Side-chain changes in a minibinder against a Ketobacter DUF4143 protein

The target was a DUF4143 domain-containing protein from an unclassified Ketobacter, and the sequence used may represent a single domain of it.

Target sequence: MDQYEVGYVLETDSGFIAMETKLSATVRKSDFRGIERFARHVEQHFHSGILFYDGDHVLPFGEKLWAVPIACMWSGQ

The site comprised a largely hydrophobic surface, including target Leu10, Ile17, Met19, Trp66, Val68 and Met73, and an exposed backbone edge from Asp56 to Val58. The 75-residue minibinder laid its second helix across that surface, paired its third strand with the edge, and approached the target's C-terminal tail with its second strand.

Starting binder sequence: DDIDSVKRKIEKKAKEYNIEIDASADESNRIISIQIVAVKGDDSSSDSIKSLIEFLVEIAPLAHENGVELKFSSQ

Predicted starting complex, target first:
Amino acid sequence: MDQYEVGYVLETDSGFIAMETKLSATVRKSDFRGIERFARHVEQHFHSGILFYDGDHVLPFGEKLWAVPIACMWSGQ
Amino acid sequence: DDIDSVKRKIEKKAKEYNIEIDASADESNRIISIQIVAVKGDDSSSDSIKSLIEFLVEIAPLAHENGVELKFSSQ
């Protein structure tokens, strides 16, 4: 029962993937502030950032930053 | 033609990650709609979640670089 709606980091062979969650259909650039701070901290080890949100489309928000529908995590009905 | 090529690449990547998807292409709007049907293997394992995340970070830039919008359906 972790209540980390944000701040998950996945370490892969290609680098770190930072993830946050926003339970809203509206995404702003400022929603990526935490991910962007993490990316600057790890520099070349940063792979990508994902903000999971309650929308339908994958949206680009800068270099390696993506807003991705939460539905991807609940598939398999 | 190149939207169909993008769709085929996405389907190939899904298979590489053991993810079953349904994908359809809308040529007029250059949208690929994807429903993730199943992430094969262990439902609750961190490996299944890792595979899904790695799949997502691969196909997002692939589509974007080709001017293709990705849409995920929830149902």

All structures and binding outcomes described here were computed rather than measured. Each trial was compared with the baseline, meaning the best design up to that point.

In trial 1, Arg30Lys and Ser45Asp strengthened the modelled interaction. Neither binder position made steady contact with the target before or after, and binder Ile36 lost a backbone hydrogen bond to target Ser75, so the contacts did not explain the gain. Both changes entered the baseline.

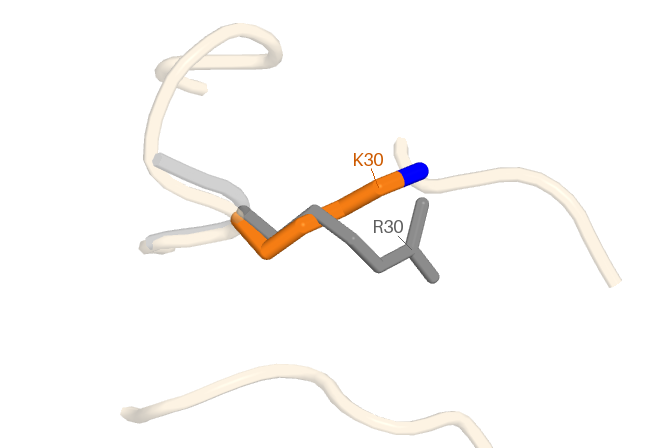
Arg30Lys, with no target residue near enough to draw; in the close-ups, old side chains are gray, new ones orange and target residues blue. Here and below, any dashes link polar atoms that lie close in one sampled model; the text follows the consensus of the predictions, so the two can differ.

Trial 2 combined Ile36Val, Val37Thr and Ala60Leu, and was predicted to be neutral. On the second strand, Val36 still lay against target Ser75 and hydrogen-bonded to it, but both strand positions lost their backbone bonds with target Gly76. On the helix, Leu60 reached beyond target Trp66 to Val58 and Val68, while binder Leu56 lost its packing on target Val68 and Cys72. Gains and losses may have cancelled, and the baseline stood.

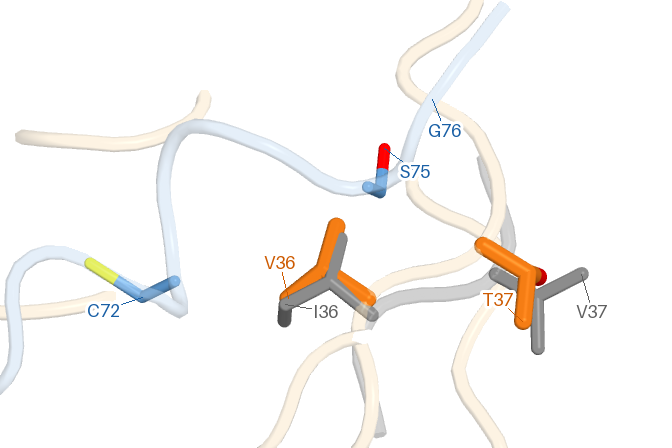
Ile36Val and Val37Thr beside target Cys72, Ser75 and Gly76.

Gln35Thr, Val37Leu and Val57Ala, in trial 3, left the modelled interaction essentially unchanged and were not kept. Binder position 35 stayed clear of the target, and Leu37 lacked the valine's backbone bond with target Gly76. Ala57 only grazed target Ile17, His47, Ser48 and Ile50, where valine had packed, suggesting that filling this space was not essential.

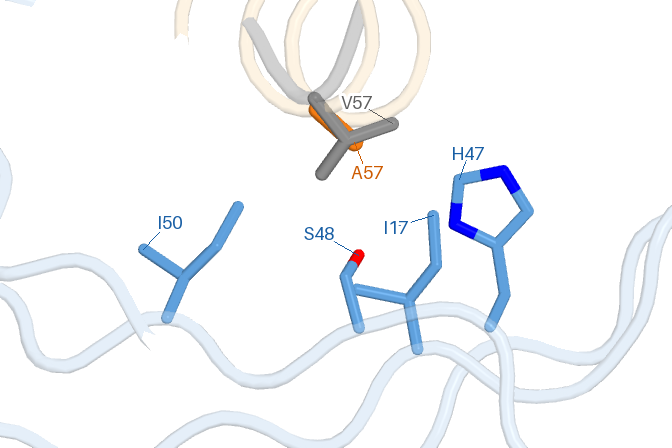
Val57Ala facing target Ile17, His47, Ser48 and Ile50.

Trial 4 introduced Glu69Asn, Lys71His and Phe72Lys on the third strand, with a negative predicted effect. Asn69 lost contact with target His57, and His71 with target Asp56. Lys72 kept the backbone bond to target Asp56 and added a salt bridge, but gave up the phenylalanine's packing on target Val58 and Cys72. An ion pair near solvent may have been poor compensation for buried nonpolar surface. The changes were discarded.

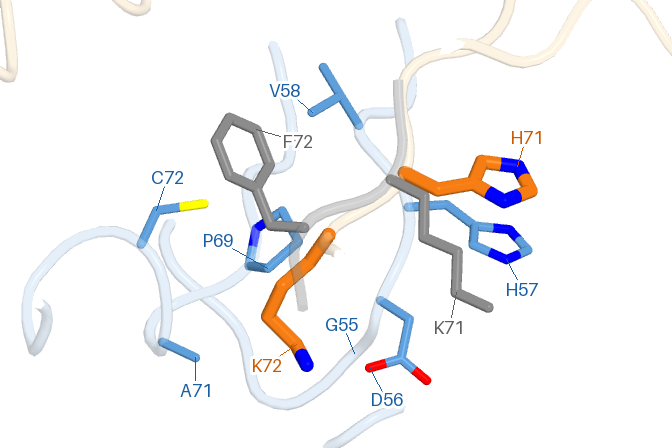
Phe72Lys and Lys71His near target Asp56, His57, Val58, Pro69 and Cys72.

In trial 5, Leu52Met, His64Leu and Phe72Ile were predicted to be neutral. Ile72 reproduced the phenylalanine's backbone bond and its packing on target Val58, Pro69 and Cys72, so an aromatic ring seemed dispensable there. Leu64 covered target Pro60 and Trp66 as histidine had, while Met52 touched target Met73 more lightly than leucine. The baseline was retained.

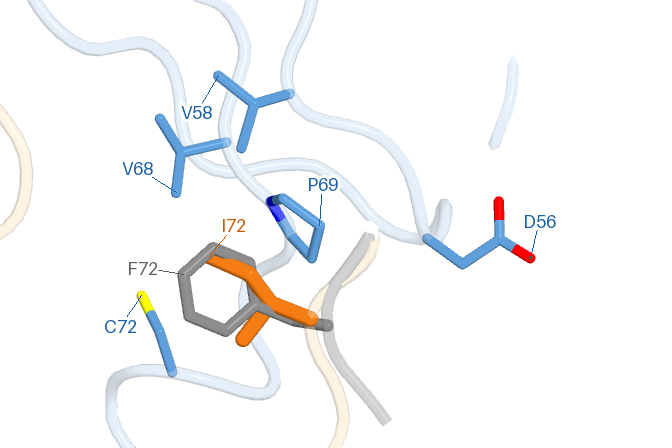
Phe72Ile among target Asp56, Val58, Val68, Pro69 and Cys72.

With Asp2Asn, Lys50Arg and Leu52Lys in trial 6, the modelled interaction got stronger. Binder position 2 made no steady contact. Arg50 still packed on target Leu10 and added a hydrogen bond to the backbone of Glu11. Lys52 preserved the leucine's packing on target Met73 while bonding to the backbone of Cys72, Met73 and Ser75. Carbonyls exposed at the end of a helix are natural partners for an ammonium group, which offers a plausible reason for the gain, although no change was isolated. All three were carried forward.

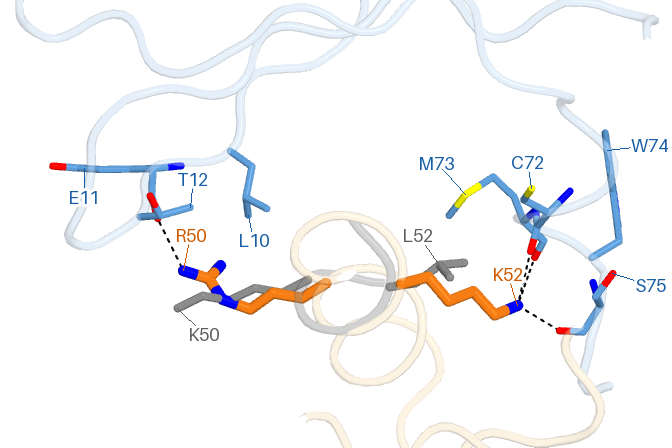
Leu52Lys and Lys50Arg with target Leu10, Glu11, Cys72, Met73 and Ser75.

Trial 7, Ser48Lys with Ser73Leu, was predicted to be beneficial, and both changes joined the baseline. Binder position 48, on the helix, had no steady target contact in either form, and Leu73 lost the serine's marginal contact with target Ser75. The contacts gave no reason for the improvement.

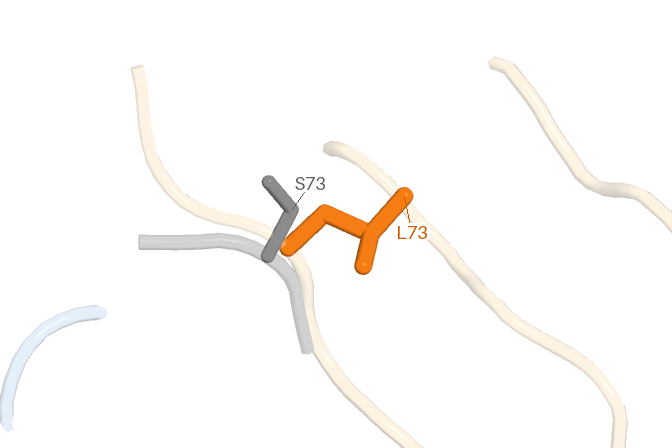
Ser73Leu, with no target residue close enough to be shown.

Ala38Glu, Leu56Pro and Ala60Gly made the modelled interaction much weaker in trial 8. Glu38, like alanine, only brushed target Gly76. Pro56 still met target Val68 and Cys72, but Gly60 scarcely reached Trp66, on which alanine had packed, and other helix contacts with target Thr12, Ile17 and Cys72 disappeared. Proline and glycine both tend to destabilize helices, so the binding helix itself may have been disturbed. None was kept.

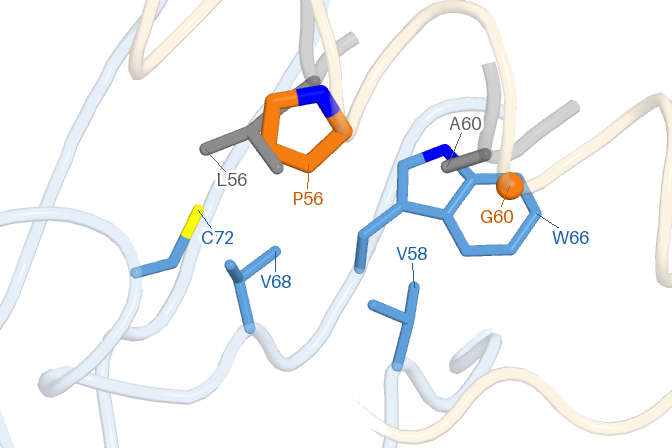
Leu56Pro and Ala60Gly opposite target Val58, Trp66, Val68 and Cys72.

For Ile31Tyr, Ile36Tyr and Pro61Thr in trial 9, the predicted effect was strongly negative, and the set was dropped. Binder position 31 remained away from the target, and Thr61 had less contact with target Trp66 than proline. Tyr36 lay on target Cys72, abandoning the isoleucine's packing on Ser75 and backbone bond with Gly76. Binder Lys52 also lost its bonds to target Met73 and Ser75, so the bulky ring may have disrupted the arrangement around the tail.

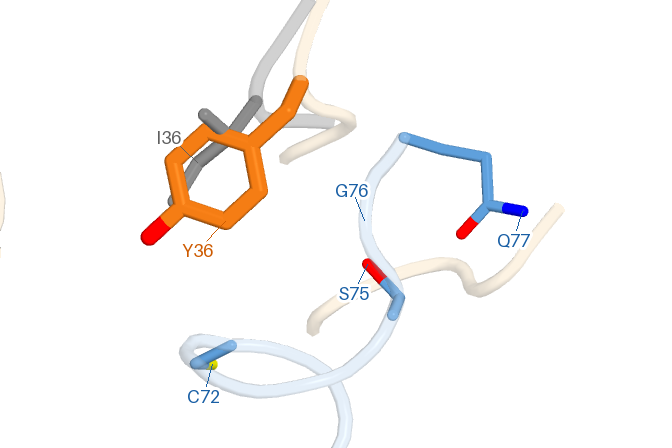
Ile36Tyr next to target Cys72, Ser75, Gly76 and Gln77.

Trial 10 paired Pro61Thr with Glu69Thr and was predicted to be neutral, leaving the baseline in place. Thr61 again made only slight contact with target Trp66, and Thr69 rested on target His57 as glutamate had. This tolerance of Thr61 pointed to one or both tyrosines as the likelier cause of the loss in trial 9.

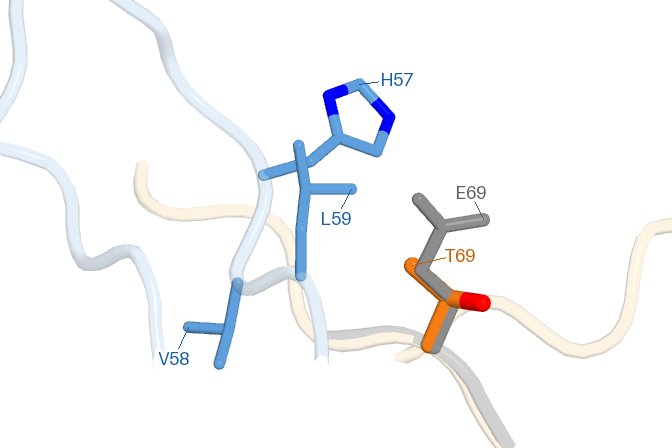
Glu69Thr alongside target His57, Val58 and Leu59.

In trial 11, Ile49Phe and Lys52Arg produced no clear change in the modelled interaction. Where isoleucine had only grazed target Met73, Phe49 packed on Tyr8, Met19 and Met73, although binder Ile53 lost its own contact with that last residue. Arg52 retained the bonds to the backbone of target Cys72 and Ser75, though not Met73, and added packing on Trp74. Either basic side chain appeared to serve, and the baseline kept Ile49 and Lys52.

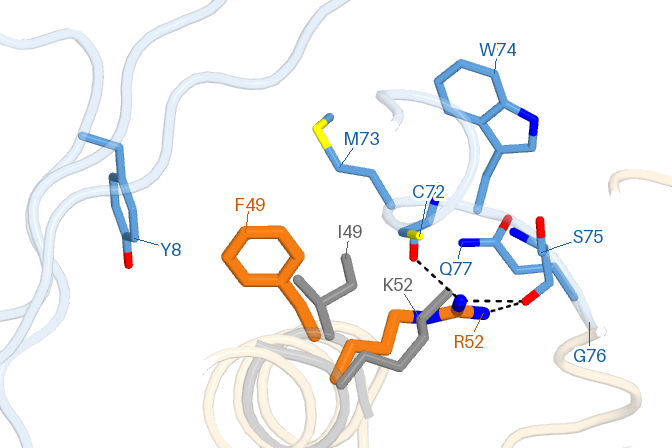
Lys52Arg and Ile49Phe near target Tyr8, Cys72, Met73, Trp74 and Ser75.

Ile36Glu and Pro61Ala, tested in trial 12, were predicted to be deleterious and were set aside. Glu36 lost the backbone bond with target Gly76 and hardly touched Ser75, while Ala61 loosened the contact with target Trp66. As a similar loosening had been tolerated in trial 10, the replacement of a strand-favoring isoleucine by a charged residue was the more probable cause.

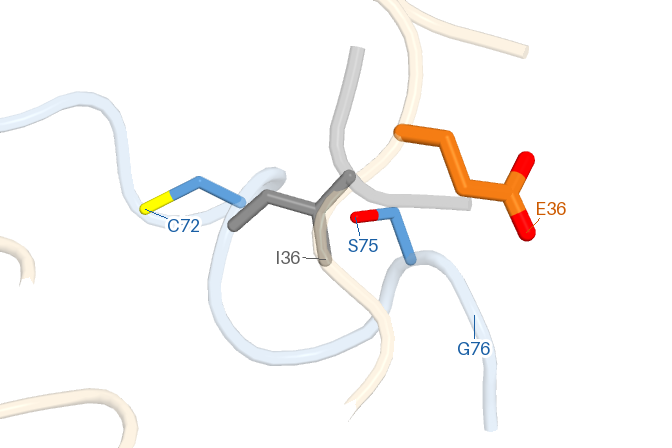
Ile36Glu beside target Cys72, Ser75 and Gly76.

Trial 13 brought together Ile53Asp, Glu69Met and Leu70Val, and the modelled interaction became far weaker. Ile53 had packed on target Leu10, Ile17, Met19 and Met73, whereas Asp53 reached only Leu10. The strand changes looked mild: Met69 added target Leu59 to its contact with His57, and Val70 kept both packing and backbone pairing with target Val58. A carboxylate in a hydrophobic patch was therefore the likeliest explanation. The baseline did not change.

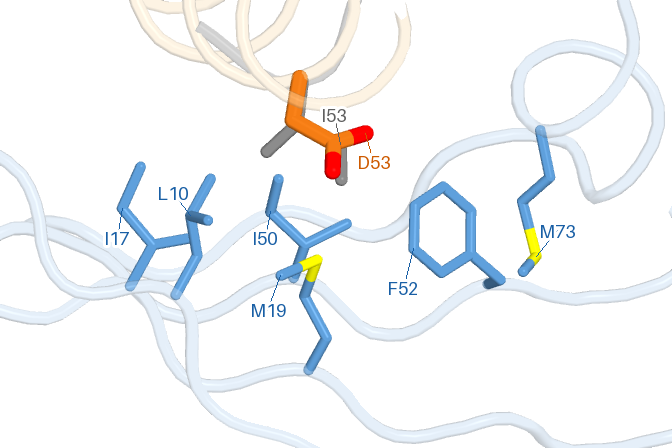
Ile53Asp against target Leu10, Ile17, Met19 and Met73.

The predicted effect of Leu56Phe and Pro61Met in trial 14 was negative, so neither was adopted. Phe56 added target Met73 to the leucine's contacts with Val68 and Cys72, and Met61 packed on target Trp66 as proline had. Binder Val57, however, lost target Ile17 and His47, suggesting that the larger side chains seated the helix less well.

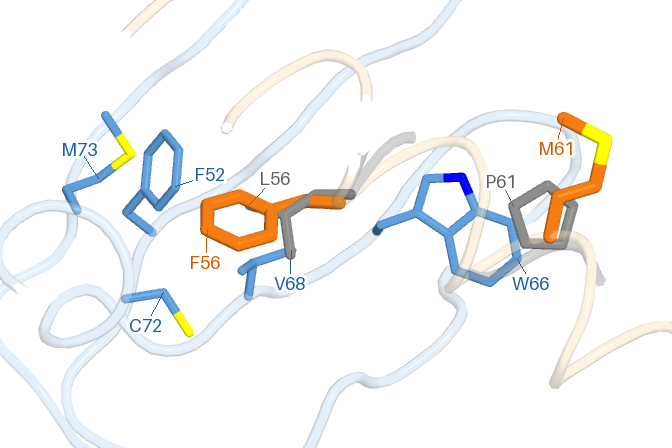
Leu56Phe and Pro61Met with target Trp66, Val68, Cys72 and Met73.

In trial 15, Ile53Trp together with Leu56Phe was predicted to be strongly deleterious. Phe56 contacted target Val68 and Cys72, like leucine. Trp53 kept target Met19 and Met73 but exchanged Leu10 and Ile17 for Phe52 and Cys72. Two aromatic rings a helical turn apart may have overfilled the central patch. Both changes were discarded.

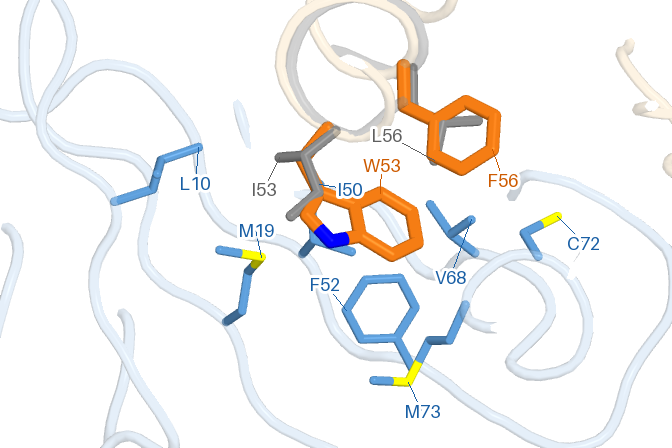
Ile53Trp and Leu56Phe among target Leu10, Met19, Phe52, Val68, Cys72 and Met73.

Ile36His and Lys71Gln weakened the modelled interaction in trial 16 and were not retained. Gln71 preserved the lysine's contacts with target Asp56 and His57, and binder Glu69 gained a hydrogen bond to the latter. His36, in contrast, lost all steady contact with the target tail, which again implicated position 36, although removing the positive charge near target Asp56 could also have mattered.

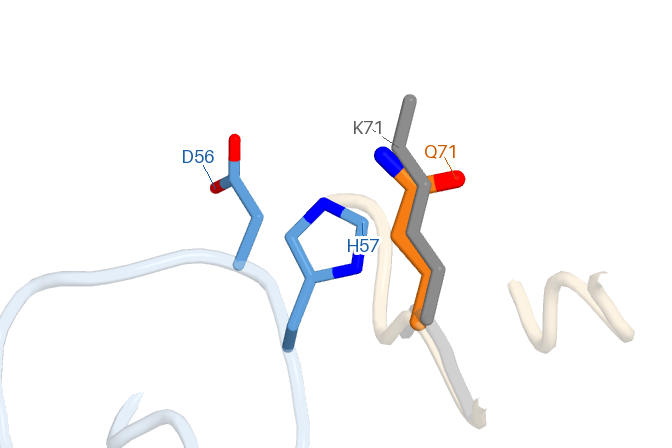
Lys71Gln beside target Asp56 and His57.

Trial 17 made the changes Ala38Ser and Lys52Phe, whose predicted effect was negative. Ser38 lost only a marginal contact with target Gly76. Phe52 packed on target Cys72 and Met73, but its ring could not replace the lysine's hydrogen bonds to the target backbone. This supported the inference that a donor was useful here, and the baseline stood.

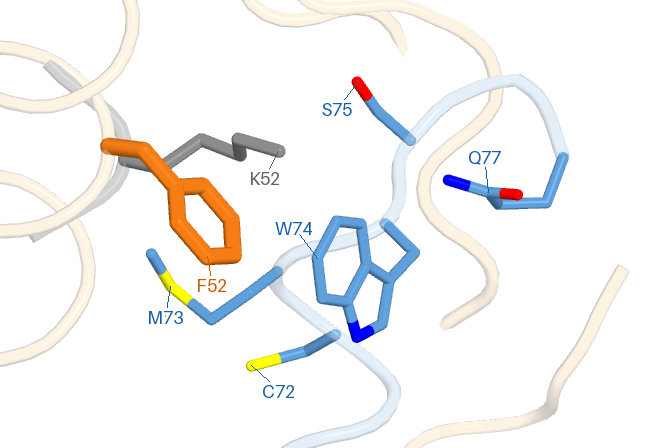
Lys52Phe near target Cys72, Met73, Trp74 and Ser75.

With Phe72Trp and Ser74Asp in trial 18, the modelled interaction got weaker. Trp72 kept the backbone bond with target Asp56 and gained a hydrogen bond to Ser75, but no longer packed on Val58. Asp74, in a binder loop, lay more closely against target Ala71 than serine had, while binder Lys52 lost its bond to target Cys72. The indole may have been too large to sit where phenylalanine did. Neither change was kept.

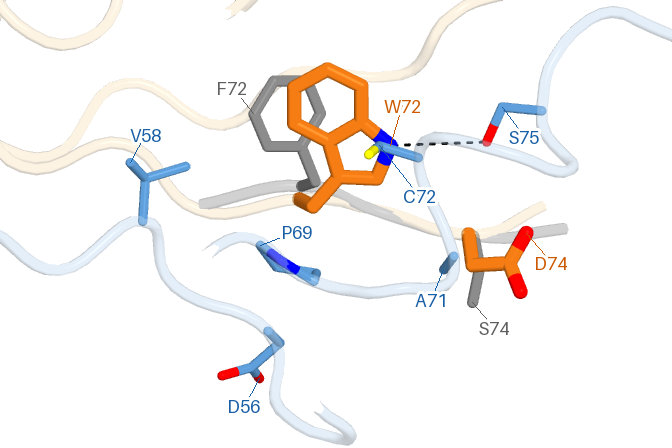
Phe72Trp and Ser74Asp with target Asp56, Val58, Pro69, Ala71, Cys72 and Ser75.

The best design overall was that of trial 7, which carried Asp2Asn, Arg30Lys, Ser45Asp, Ser48Lys, Lys50Arg, Leu52Lys and Ser73Leu. Its modelled interaction was much stronger than that of the starting design, and its interface was predicted with confidence.

Final binder sequence: DNIDSVKRKIEKKAKEYNIEIDASADESNKIISIQIVAVKGDDSDSDKIRSKIEFLVEIAPLAHENGVELKFLSQ

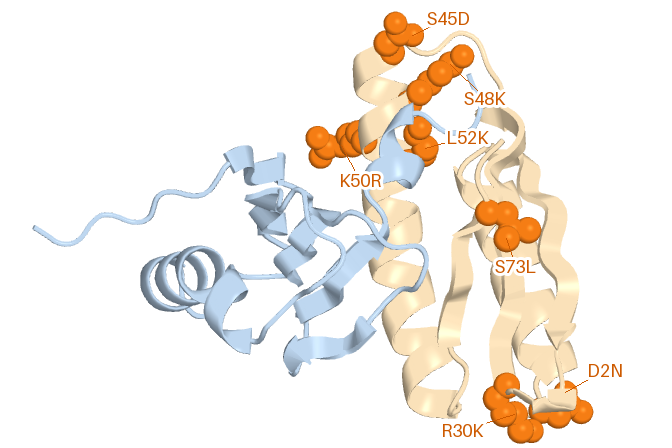
The final complex, with the target in pale blue, the binder in pale orange and side chains that differ from the start as orange spheres.

Because changes were always made in groups, the preferences at individual positions remained inferences. The predictions favored a helix with medium-sized aliphatic residues at its center: Ile53 on target Leu10, Ile17, Met19 and Met73, and Leu56 on target Val68 and Cys72. They also favored long, basic side chains that could reach the target backbone, with Arg50 at target Glu11 and lysine or arginine at binder position 52, by the end of the target helix. Binder positions 57, 60, 61 and 64, the last three around target Trp66, were more permissive.

On the strands, the predictions favored backbone pairing of binder residues 70 and 72 with target Val58 and Asp56, with phenylalanine or isoleucine at 72 to cover target Val58, and isoleucine or valine at binder position 36 against the target tail. They argued against aspartate or tryptophan at binder position 53, phenylalanine at 52 or 56, proline and glycine in the middle of the helix, lysine or tryptophan at 72, and tyrosine, histidine or glutamate at 36.